# Designing an antibody Fv against a barstar domain-containing protein

The target is a barstar (barnase inhibitor) domain-containing protein, or possibly one domain of it: MTELQDEAIRLGQHFLYAHCLAGLTKQQVLATISESFLFPKSLSKNLEALRVCLTETMFKAGPQTGFLVVLEQLPNTQKFDKEARETLLDVFRDAADYWAEKKVPFRVFYSFV

The starting antibody Fv, with heavy-chain and light-chain variable domains: VH: QVQLQESGPGLVKPSETLSLTCTVSGFTAKIIILHWVRQAPGKGLEWLGVINSFGRKRYNTPFTSRLTISVDTSKNQFSLKLSSVTAADTAVYYCARSVNLPFPHWGQGTLVTVSS VL: EIVLTQSPDFQSVTPKEKVTITCRASQSFDDALHWYQQKPDQSPKLLIKHVSTLVSGIPSRFSGSGSGTDFTLTINSLEAEDAATYYCQQTDTYPYTFGQGTKLEIK

Predicted starting complex, target first:
């Protein structure tokens, strides 16, 4: 984690870090990620809204140098099961594809509880 | 573990700039989402703004023209500057760290008095 | 902006009684509602997060509930050390806002 942060600083990229606590629901995980990126929770009420925020909204904010995203301790509970987490990770894969087409690095690192 | 401490002058003259520093120790992560909150004597809590360790920030609407929040990650320090102060800006100023939205970590607060 | 209105503003309470404090929001939101306790000359202390989740180390006599626009902090069997001012906070929408506070005193 420290090495990834130092790399983002060296490359002038956004370091986007979210640390989830145990027992979070899907909506609480989305809210946590949005807080870390300083998006309003209301804009990230669902996975599609988060995808738009990570792509179109950031593109409209002006030129971007790159992104290094870390999602730590994603829950694996009845409140946030395997399907929910895989769908969340698909949002970040879609964001990476979006930015790759624009020649902007978008790397995602994640861990589970 | 995580400890926050506000510091700065206790007295500021009207029309001048209030300047505070929040020092962070006990690092659980290099990424901190840091909020500034103030409380006028005998009054409630007022959220001023937020900054992350990369300098992205948001301000409460009444303060957008007067408030600057910044971070120096090499010193683990966050700063607040509030320009053109009046007696209405007299308050205890807190820095607070959010974790998954709520604020579990607060500094002890520092009283700033605006007076001639 | 979401305005949080607490009720009551002040309450004088006998030890071991049940205390209920309400927080009403001007707009509905999900569960980004938190409760803090503040004693004189001290910083706020987080008690309850996300409506009903008790923070580690907080006595079980504290509980939270609610949804939509109406939220409640309950203290079952009040103790003398619970004399303080209590605040609700929303973190759903910027700007973040606090309720005006509820002061509890011991009779």
């Amino acid at each position: 984690m420290t090495e990834l942060q130092d790399e983002a600083i060296r490359l002038g990229q956004h370091f986007l870090y979210a640390h989830c606590l145990a027992g979070l629901t899907k909506q609480q995980v989305l809210a946590t990620i949005s807080e870390s990126f300083l998006f309003p929770k209301s804009l990230s009420k669902n996975l599609e809204a988060l995808r738009v925020c990570l792509t179109e909204t950031m593109f409209k904010a002006g030129p971007q140098t790159g992104f290094l995203v870390v999602l730590e301790q994603l829950p694996n509970t009845q409140k946030f099961d395997k399907e929910a987490r895989e769908t969340l990770l698909d949002v970040f894969r879609d964001a990476a594809d979006y930015w790759a087409e624009k020649k902007v690095p978008f790397r995602v690192f994640y861990s589970f509880v | 573990q995580v400890q926050l401490q506000e510091s700065g002058p206790g007295l500021v003259k009207p029309s001048e700039t209030l300047s505070l520093t929040c020092t962070v120790s006990g690092f659980t992560a290099k990424i901190i989402i840091l909020h500034w909150v103030r409380q006028a004597p005998g009054k409630g809590l007022e959220w001023l703004g937020v900054i992350n360790s990369f300098g992205r920030k948001r301000y409460n609407t009444p303060f957008t023209s007067r408030l600057t929040i910044s971070v120096d990650t090499s010193k683990n320090q966050f700063s607040l500057k509030l320009s053109s102060v009046t007696a209405a800006d007299t308050a205890v100023y807190y820095c607070a760290r959010s974790v998954n939205l709520p604020f579990p970590h607060w500094g002890q607060g520092t009283l700033v008095t605006v007076s001639s | 902006e979401i305005v949080l209105t607490q009720s009551p503003d002040f309450q004088s309470v006998t030890p071991k009684e049940k205390v209920t404090i309400t927080c009403r929001a001007s707009q509905s939101f999900d569960d980004a509602l938190h409760w803090y306790q503040q004693k004189p000359d001290q910083s706020p202390k987080l008690l309850i997060k996300h409506v009903s989740t008790l923070v580690s180390g907080i006595p079980s006599r504290f509980s939270g509930s609610g949804s939509g626009t109406d939220f409640t902090l309950t203290i079952n069997s009040l103790e003398a050390e619970d004399a303080a001012t209590y605040y609700c906070q929303q973190t759903d929408t910027y700007p973040y806002t606090f309720g005006q506070g509820t002061k509890l005193e011991i009779k």

Numbering is sequential along each chain shown, not by an antibody scheme. The site on the target includes strand residues Phe15, Leu16, Tyr17 and His19, helical Glu35, Ser36 and Phe37, and a hydrophobic loop of Leu38, Phe39 and Pro40 that leads into helical Lys41 and Ser42.

All structures and outcomes here are computed rather than measured, so real binding may differ. Each round tests script-chosen substitutions on the baseline, the best design so far.

## CDR-H2 and the light-chain aspartates

Q: Round 1 puts tyrosine in place of heavy-chain Val50, which rests against target Leu38. Is this positive, negative or null for affinity?

A: Strongly negative, the prediction says, and the baseline stays. The variant cannot be placed reliably on the target. A plausible reason is that the space beside Leu38 fits a small branched side chain but not an aromatic ring.

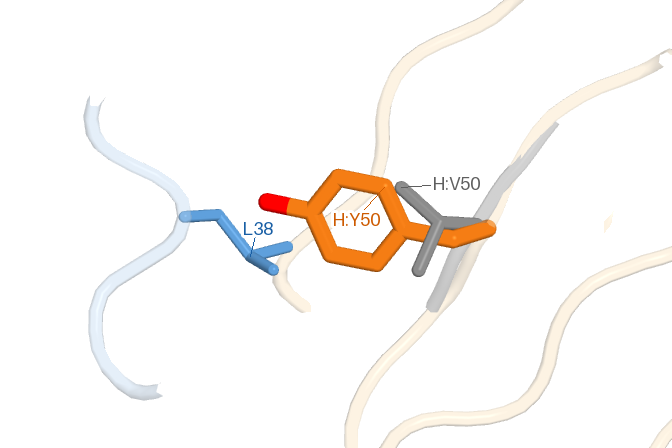
Tyrosine (orange) in place of heavy-chain Val50 (gray), overlaid on the baseline pose beside target Leu38 (blue). In every panel, a dashed line is a polar contact in that particular model; the text follows the consensus of the predictions, so the two can differ.

Q: Round 2 puts leucine, histidine and glutamate in place of heavy-chain Asn52, Phe54 and Lys57, and asparagine in place of light-chain Asp92. Asn52 contacts target Leu38, which Lys57 only grazes; Phe54 meets target Phe15, and Asp92 forms a salt bridge with target Lys41. Is binding impaired?

A: Yes, it is predicted to be impaired, and the substitutions are dropped. No dependable binding pose emerges. A less hydrophobic ring or a lost charge pair could be responsible, but neither is tested alone.

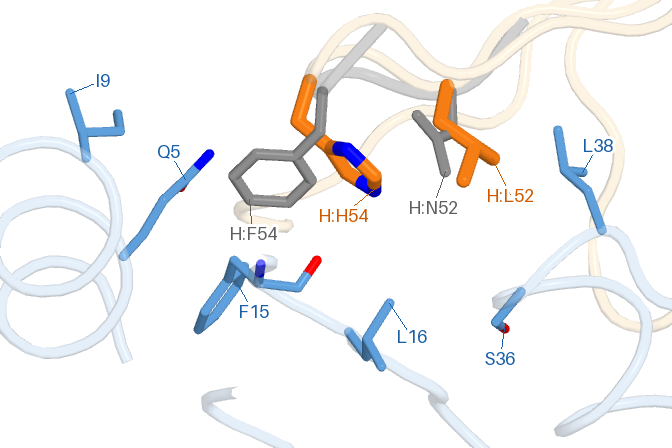
Histidine and leucine in place of heavy-chain Phe54 and Asn52, overlaid on the baseline pose near target Phe15, Ser36 and Leu38.

Q: Round 3 puts leucine and glutamine in place of light-chain Asp30 and Asp31. Asp30 brushes target Gln27 and Lys41, while Asp31 hydrogen-bonds to target Gln28. What is the expected outcome relative to the baseline?

A: Binding is expected to be severely impaired, so both aspartates remain. The variant's position on the target is uncertain. Removing negative charge from a loop near Lys41 may cost electrostatic attraction, though the share of each substitution is unknown.

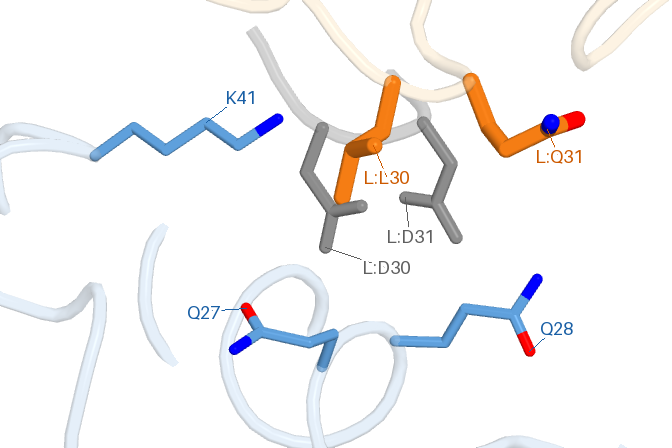
Leucine and glutamine in place of light-chain Asp30 and Asp31, with target Gln27, Gln28 and Lys41.

Q: Round 4 puts isoleucine and valine in place of heavy-chain Phe54 and Arg56. Phe54 lies against target Phe15, while Arg56 lies along target Leu38 and hydrogen-bonds to the backbone of target Phe37. Does this bring about stronger binding?

A: No, modelled binding weakens, and the baseline holds. There is no trustworthy pose to inspect. Isoleucine lacks a flat aromatic face, and valine has neither arginine's reach nor its side-chain hydrogen-bond donors, so either loss could matter.

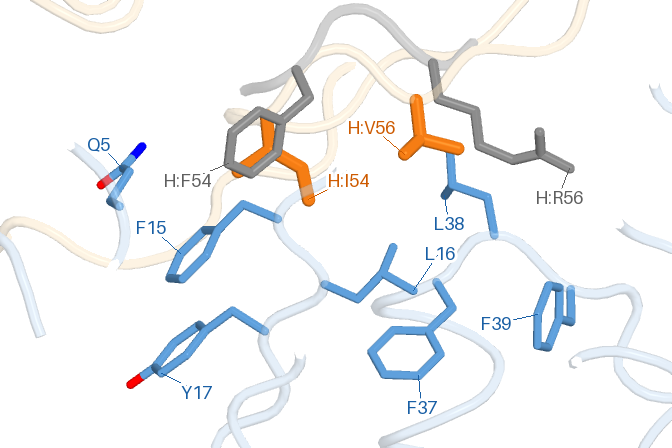
Isoleucine and valine in place of heavy-chain Phe54 and Arg56, with target Phe15, Tyr17, Phe37 and Leu38.

Q: Round 5 puts threonine in place of heavy-chain Ser53, which has no consistent contact with the target. What's the binding verdict?

A: Very favorable: predicted binding is much stronger, and Thr53 joins the baseline. Threonine makes no lasting contact either, but the pose shifts. Heavy-chain Lys30 leaves target Gln5 and Asp6 to lie against target Tyr17 and His19 and form a salt bridge with target Glu72. Heavy-chain Ile33 loses target Ser36. The added methyl group may restrict the shape of CDR-H2 and so reseat the antibody.

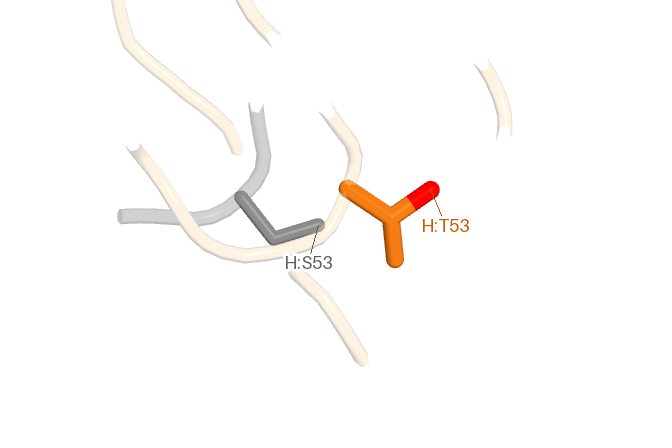
Threonine in place of heavy-chain Ser53, with no target residue close enough to draw.

## CDR-H1 and the loops around it

Q: Round 6 puts proline and leucine in place of heavy-chain Lys30 and Ile31. Lys30 contacts target Tyr17, His19 and Glu72, and Ile31 contacts target Tyr17 and Ser36. Is the variant predicted to bind more strongly?

A: No, it appears comparable and is not adopted. Pro30 still meets Tyr17 and His19, and Leu31 keeps isoleucine's partners. The Glu72 salt bridge disappears, which suggests that covering the target's rings matters more here than pairing charges.

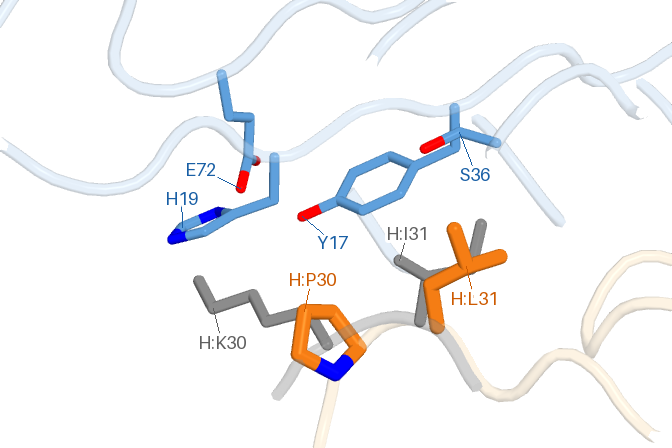
Proline and leucine in place of heavy-chain Lys30 and Ile31, with target Tyr17, His19, Ser36 and Glu72.

Q: Round 7 puts serine in place of light-chain Asp30, which grazes target Lys41, and phenylalanine in place of light-chain Tyr94, which covers target Leu38 and Pro40. Is the pair positive, negative or null for affinity?

A: Negative, by prediction, so it is set aside. Both new residues keep the old contacts, but heavy-chain Lys30 loses target Tyr17 and heavy-chain Ser98 loses its hydrogen bond to target Glu35. The missing charge or the missing hydroxyl could be the cause.

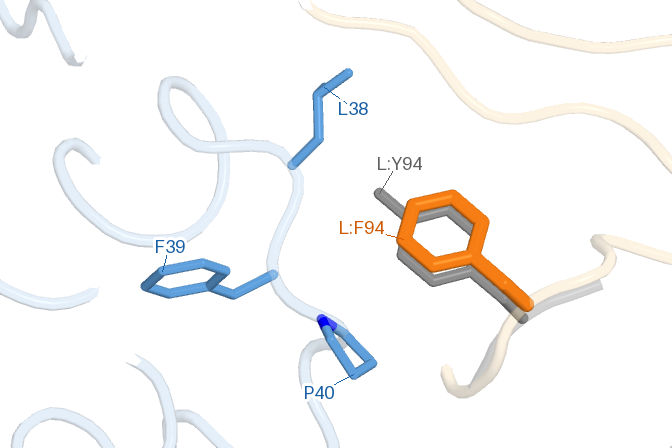
Phenylalanine in place of light-chain Tyr94, with target Leu38, Phe39 and Pro40.

Q: Round 8 puts histidine in place of heavy-chain Ile31, which sits against target Tyr17 and Ser36. Is binding impaired?

A: Yes, computed binding is impaired, and isoleucine stays. His31 keeps both contacts and adds a hydrogen bond to the Tyr17 backbone, while heavy-chain Lys30 loses target His19. An aliphatic side chain seems to fit better than a polar ring, even one that gains a hydrogen bond.

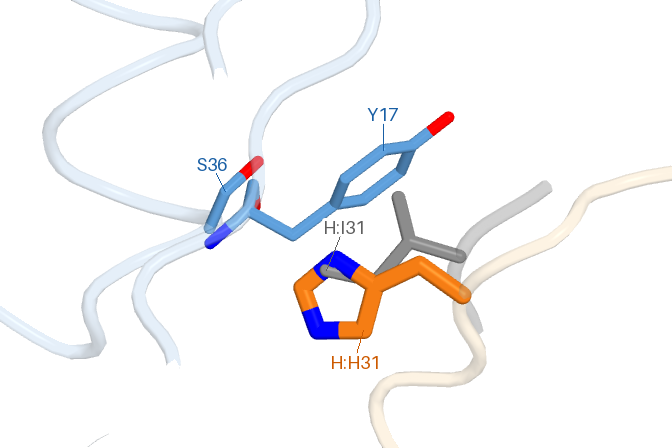
Histidine in place of heavy-chain Ile31, with target Tyr17 and Ser36.

Q: Round 9 puts leucine and asparagine in place of heavy-chain Ile33 and Val99. Ile33 presses against target Glu35 and Leu38, and Val99 just reaches Glu35. What is the expected outcome relative to the baseline?

A: Binding is expected to be greatly impaired, and neither substitution is kept. Leu33 trades Leu38 for target Ser36, and Asn99 skims target Leu21. Among other rearrangements, heavy-chain Asn100 gains contacts with target Leu21 and Thr32 but loses its backbone hydrogen bond to Glu35. A poorer fit at Glu35 and Leu38 may outweigh the gains, though neither substitution can be singled out.

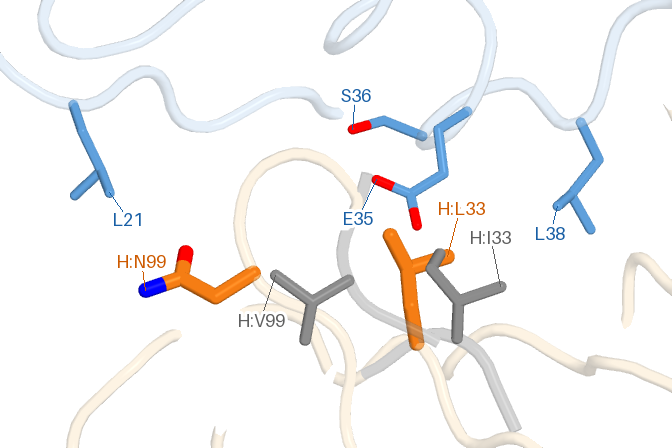
Leucine and asparagine in place of heavy-chain Ile33 and Val99, with target Leu21, Glu35, Ser36 and Leu38.

Q: Round 10 puts proline and lysine in place of heavy-chain Lys30 and Asn100. Lys30 contacts target Tyr17, His19 and Glu72, and the Asn100 backbone hydrogen-bonds to target Glu35. Does this bring about stronger binding?

A: Yes, stronger binding is predicted, and both enter the baseline. Pro30 keeps the ring contacts without the salt bridge, and Lys100 keeps the backbone bond. Heavy-chain Ile31 loses Tyr17, and heavy-chain Ser98 loses its bond to Glu35, so the contacts do not explain the gain. Proline may stiffen its loop, but it brings no net benefit alongside Leu31 in round 6.

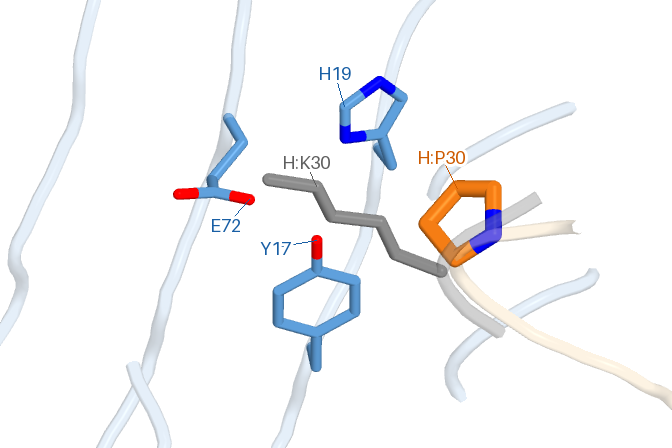
Proline in place of heavy-chain Lys30, with target Tyr17, His19 and Glu72.

## The target's Leu38 loop

Q: Round 11 puts arginine in place of light-chain Tyr94, whose ring covers target Leu38 and Pro40. What's the binding verdict?

A: Very unfavorable: predicted binding is much weaker, and tyrosine stays. The variant finds no convincing pose. A flexible, charged side chain is probably a poor replacement for a ring on this hydrophobic patch.

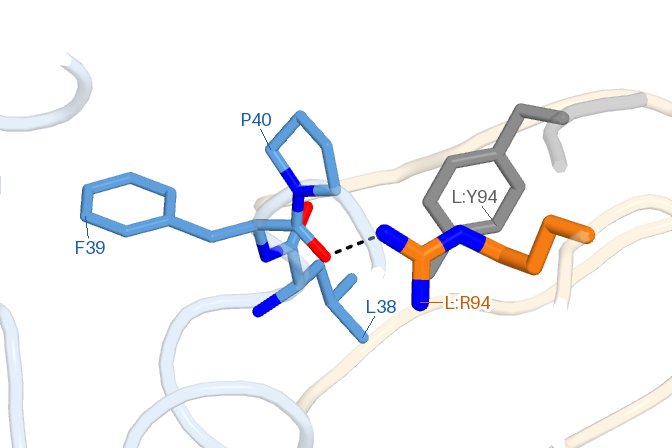
Arginine in place of light-chain Tyr94, with target Leu38, Phe39 and Pro40.

Q: Round 12 puts isoleucine in place of heavy-chain Leu34, which has no regular target contact, and threonine in place of heavy-chain Lys57, which brushes target Leu38. Is the variant predicted to bind more strongly?

A: No, it appears comparable, and the baseline is unchanged. Ile34 stays off the target and Thr57 only brushes Leu38, although heavy-chain Ile33 regains contact with that leucine. Both positions seem peripheral enough to tolerate these substitutions.

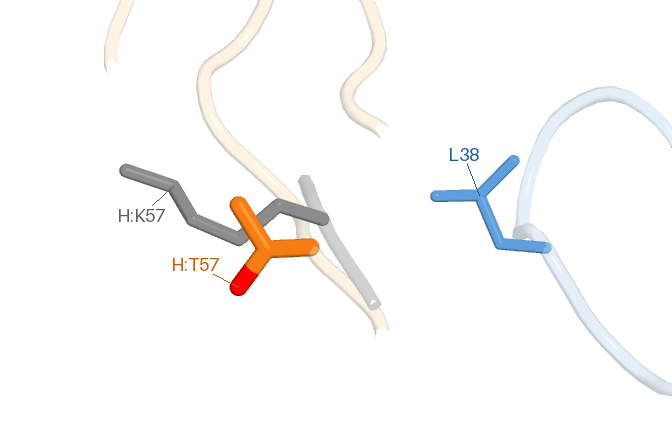
Threonine in place of heavy-chain Lys57, with target Leu38.

Q: Round 13 again puts isoleucine and threonine in place of heavy-chain Leu34 and Lys57, adding glycine and alanine in place of heavy-chain Arg58 and Pro102. Arg58 hydrogen-bonds to the backbone of target Leu38, while Pro102 makes no consistent contact. Is the set positive, negative or null for affinity?

A: Positive, according to the prediction, and all four are carried forward. Neither Gly58 nor Ala102 holds a target contact, but heavy-chain Ile33 and Asn52 now lie against Leu38. Given round 12, the gain probably needs Gly58, Ala102 or both. Less bulk or more backbone freedom may let the loops settle around Leu38.

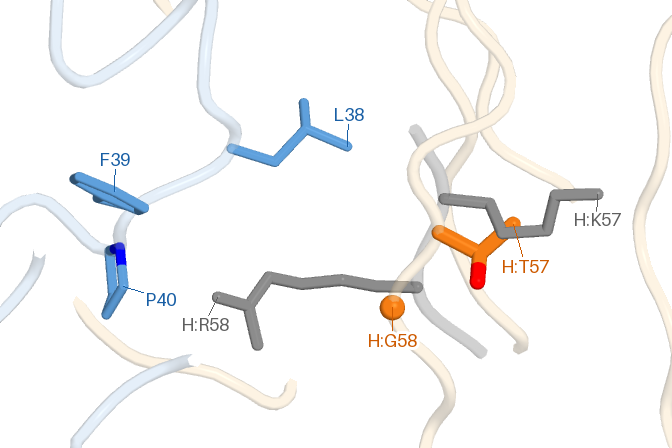
Glycine and threonine in place of heavy-chain Arg58 and Lys57, with target Leu38, Phe39 and Pro40.

Q: Round 14 puts threonine and alanine in place of heavy-chain Pro30 and Arg56, and glutamine and serine in place of light-chain Thr93 and Tyr94. Pro30 meets target Tyr17 and His19, and Thr93 hydrogen-bonds to target Ser42. Arg56 contacts target Phe37 and Leu38, Tyr94 contacts target Leu38 and Pro40, and both hydrogen-bond to the target backbone. Is binding impaired?

A: Yes, modelled binding is heavily impaired, and the set is discarded. No reliable pose remains. Shortening two large side chains around Leu38 is a plausible cause, though the other substitutions may contribute.

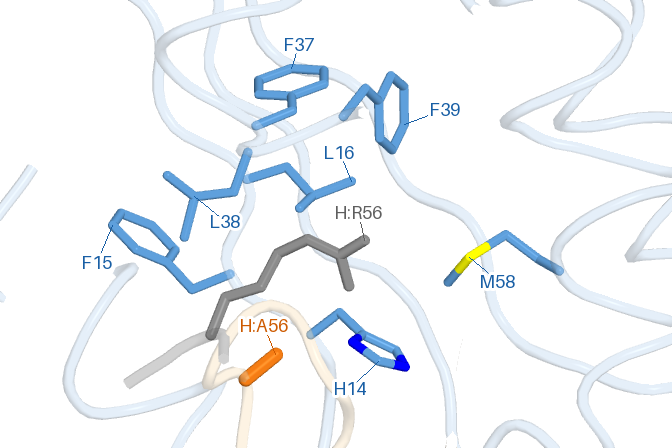
Alanine in place of heavy-chain Arg56, with target Leu16, Phe37, Leu38 and Phe39.

## Target Glu35, Leu38 and Lys41

Q: Round 15 puts aspartate in place of heavy-chain Lys100, which now only grazes target Glu35. What is the expected outcome relative to the baseline?

A: Binding is expected to be comparable, and lysine stays. Asp100 makes a backbone hydrogen bond to Glu35 while bringing a like charge close to it, and heavy-chain Arg56 picks up target Leu16. These effects may cancel. Tolerance of a reversed charge argues against simple charge attraction as the explanation for round 10.

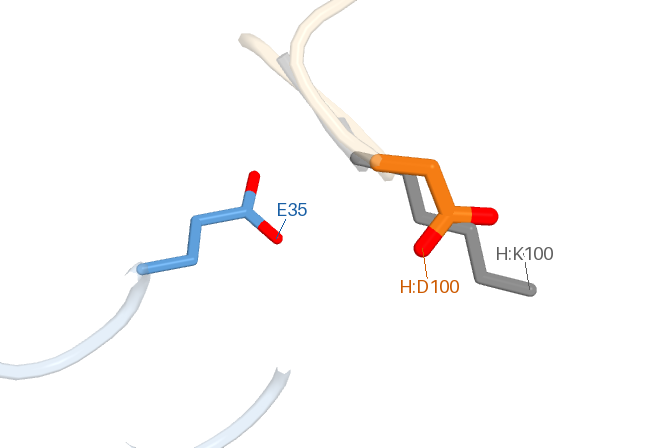
Aspartate in place of heavy-chain Lys100, with target Glu35.

Q: Round 16 puts lysine in place of heavy-chain Ile51, which has only a glancing contact with target Leu38. Does this bring about stronger binding?

A: No, predicted binding weakens sharply, and isoleucine stays. Lys51 is just as marginal at Leu38, and heavy-chain Arg56 gains target Leu16, so the contacts do not account for the loss. Ile51 may support CDR-H2 from within the domain, where a charge would be poorly tolerated.

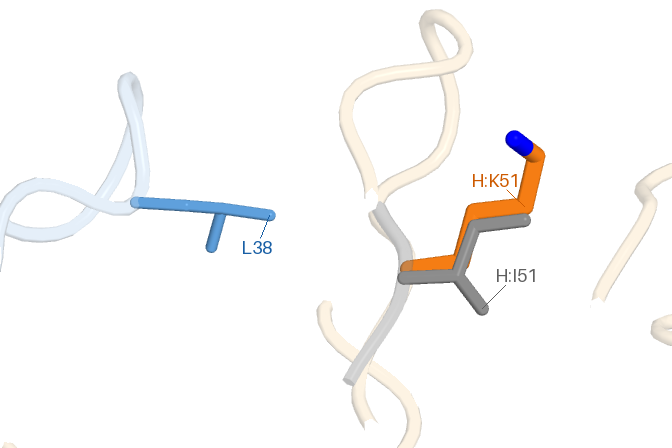
Lysine in place of heavy-chain Ile51, with target Leu38.

Q: Round 17 puts asparagine in place of heavy-chain Leu101, which lies against target Glu35 and Lys41, and serine in place of light-chain Asp31, which forms a salt bridge with that lysine. What's the binding verdict?

A: Unfavorable: computed binding is weaker, and the baseline stands. Asn101 exchanges leucine's packing for a backbone hydrogen bond to Glu35, and Ser31 offers Lys41 only a hydrogen bond. Light-chain Asp30 also loses its salt bridge to Lys41, and heavy-chain Arg56 trades target Leu38 for Leu16. Lost nonpolar contact, weaker charge pairing or both may be responsible.

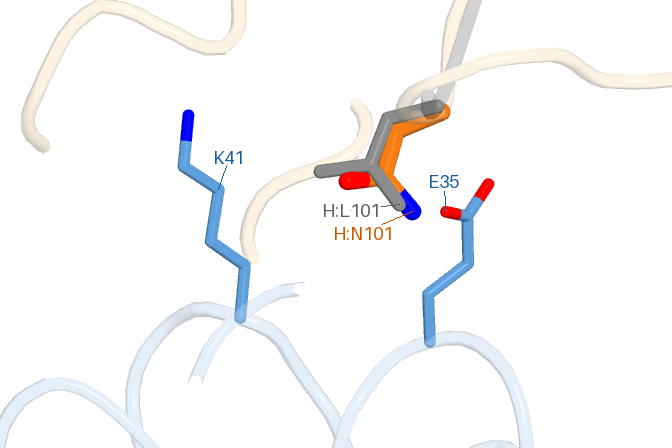
Asparagine in place of heavy-chain Leu101, with target Glu35 and Lys41.

## The whole interface

The best design comes from round 13 and is predicted to bind far better than the start, with a confidently modelled interface. It carries heavy-chain Pro30, Ile34, Thr53, Thr57, Gly58, Lys100 and Ala102, with the light chain unchanged.

Its sequence: VH: QVQLQESGPGLVKPSETLSLTCTVSGFTAPIIIIHWVRQAPGKGLEWLGVINTFGRTGYNTPFTSRLTISVDTSKNQFSLKLSSVTAADTAVYYCARSVKLAFPHWGQGTLVTVSS VL: EIVLTQSPDFQSVTPKEKVTITCRASQSFDDALHWYQQKPDQSPKLLIKHVSTLVSGIPSRFSGSGSGTDFTLTINSLEAEDAATYYCQQTDTYPYTFGQGTKLEIK

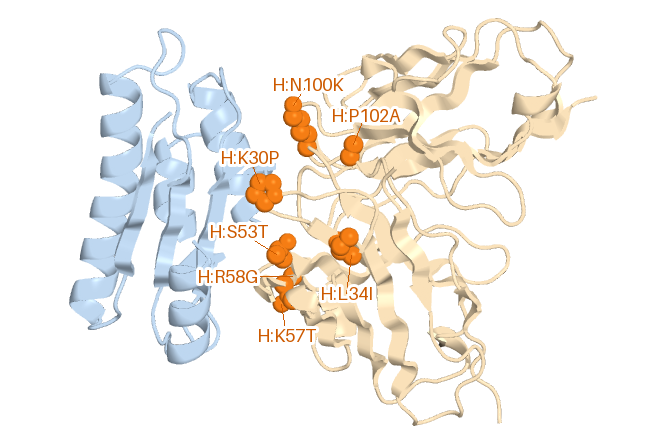
The final complex, with the target pale blue, the binder pale orange and side chains that differ from the start as orange spheres.

The predictions favor a binder that surrounds target Leu38. Heavy-chain Ile33, Val50 and Asn52 supply compact side chains, while heavy-chain Arg56 and light-chain Tyr94 combine packing with hydrogen bonds to the target backbone. Along the target strand bearing Phe15, Tyr17 and His19, they favor nonpolar surfaces: heavy-chain Pro30, aliphatic Ile31 and aromatic Phe54. Target Lys41 is met by acidic light-chain Asp30 and Asp31 and hydrophobic heavy-chain Leu101, and target Ser42 by hydrogen bonds from light-chain Asp92 and Thr93. Many of these preferences rest on modelled contacts or grouped substitutions.

Behind the contacts, the predictions favor heavy-chain Thr53 and Ile51, and they accept either charge at heavy-chain position 100. They disfavor a bulky ring at heavy-chain 50, histidine at heavy-chain 31, lysine at heavy-chain 51 and arginine at light-chain 94, along with combinations that shorten heavy-chain Arg56 or remove the light-chain aspartates near target Lys41.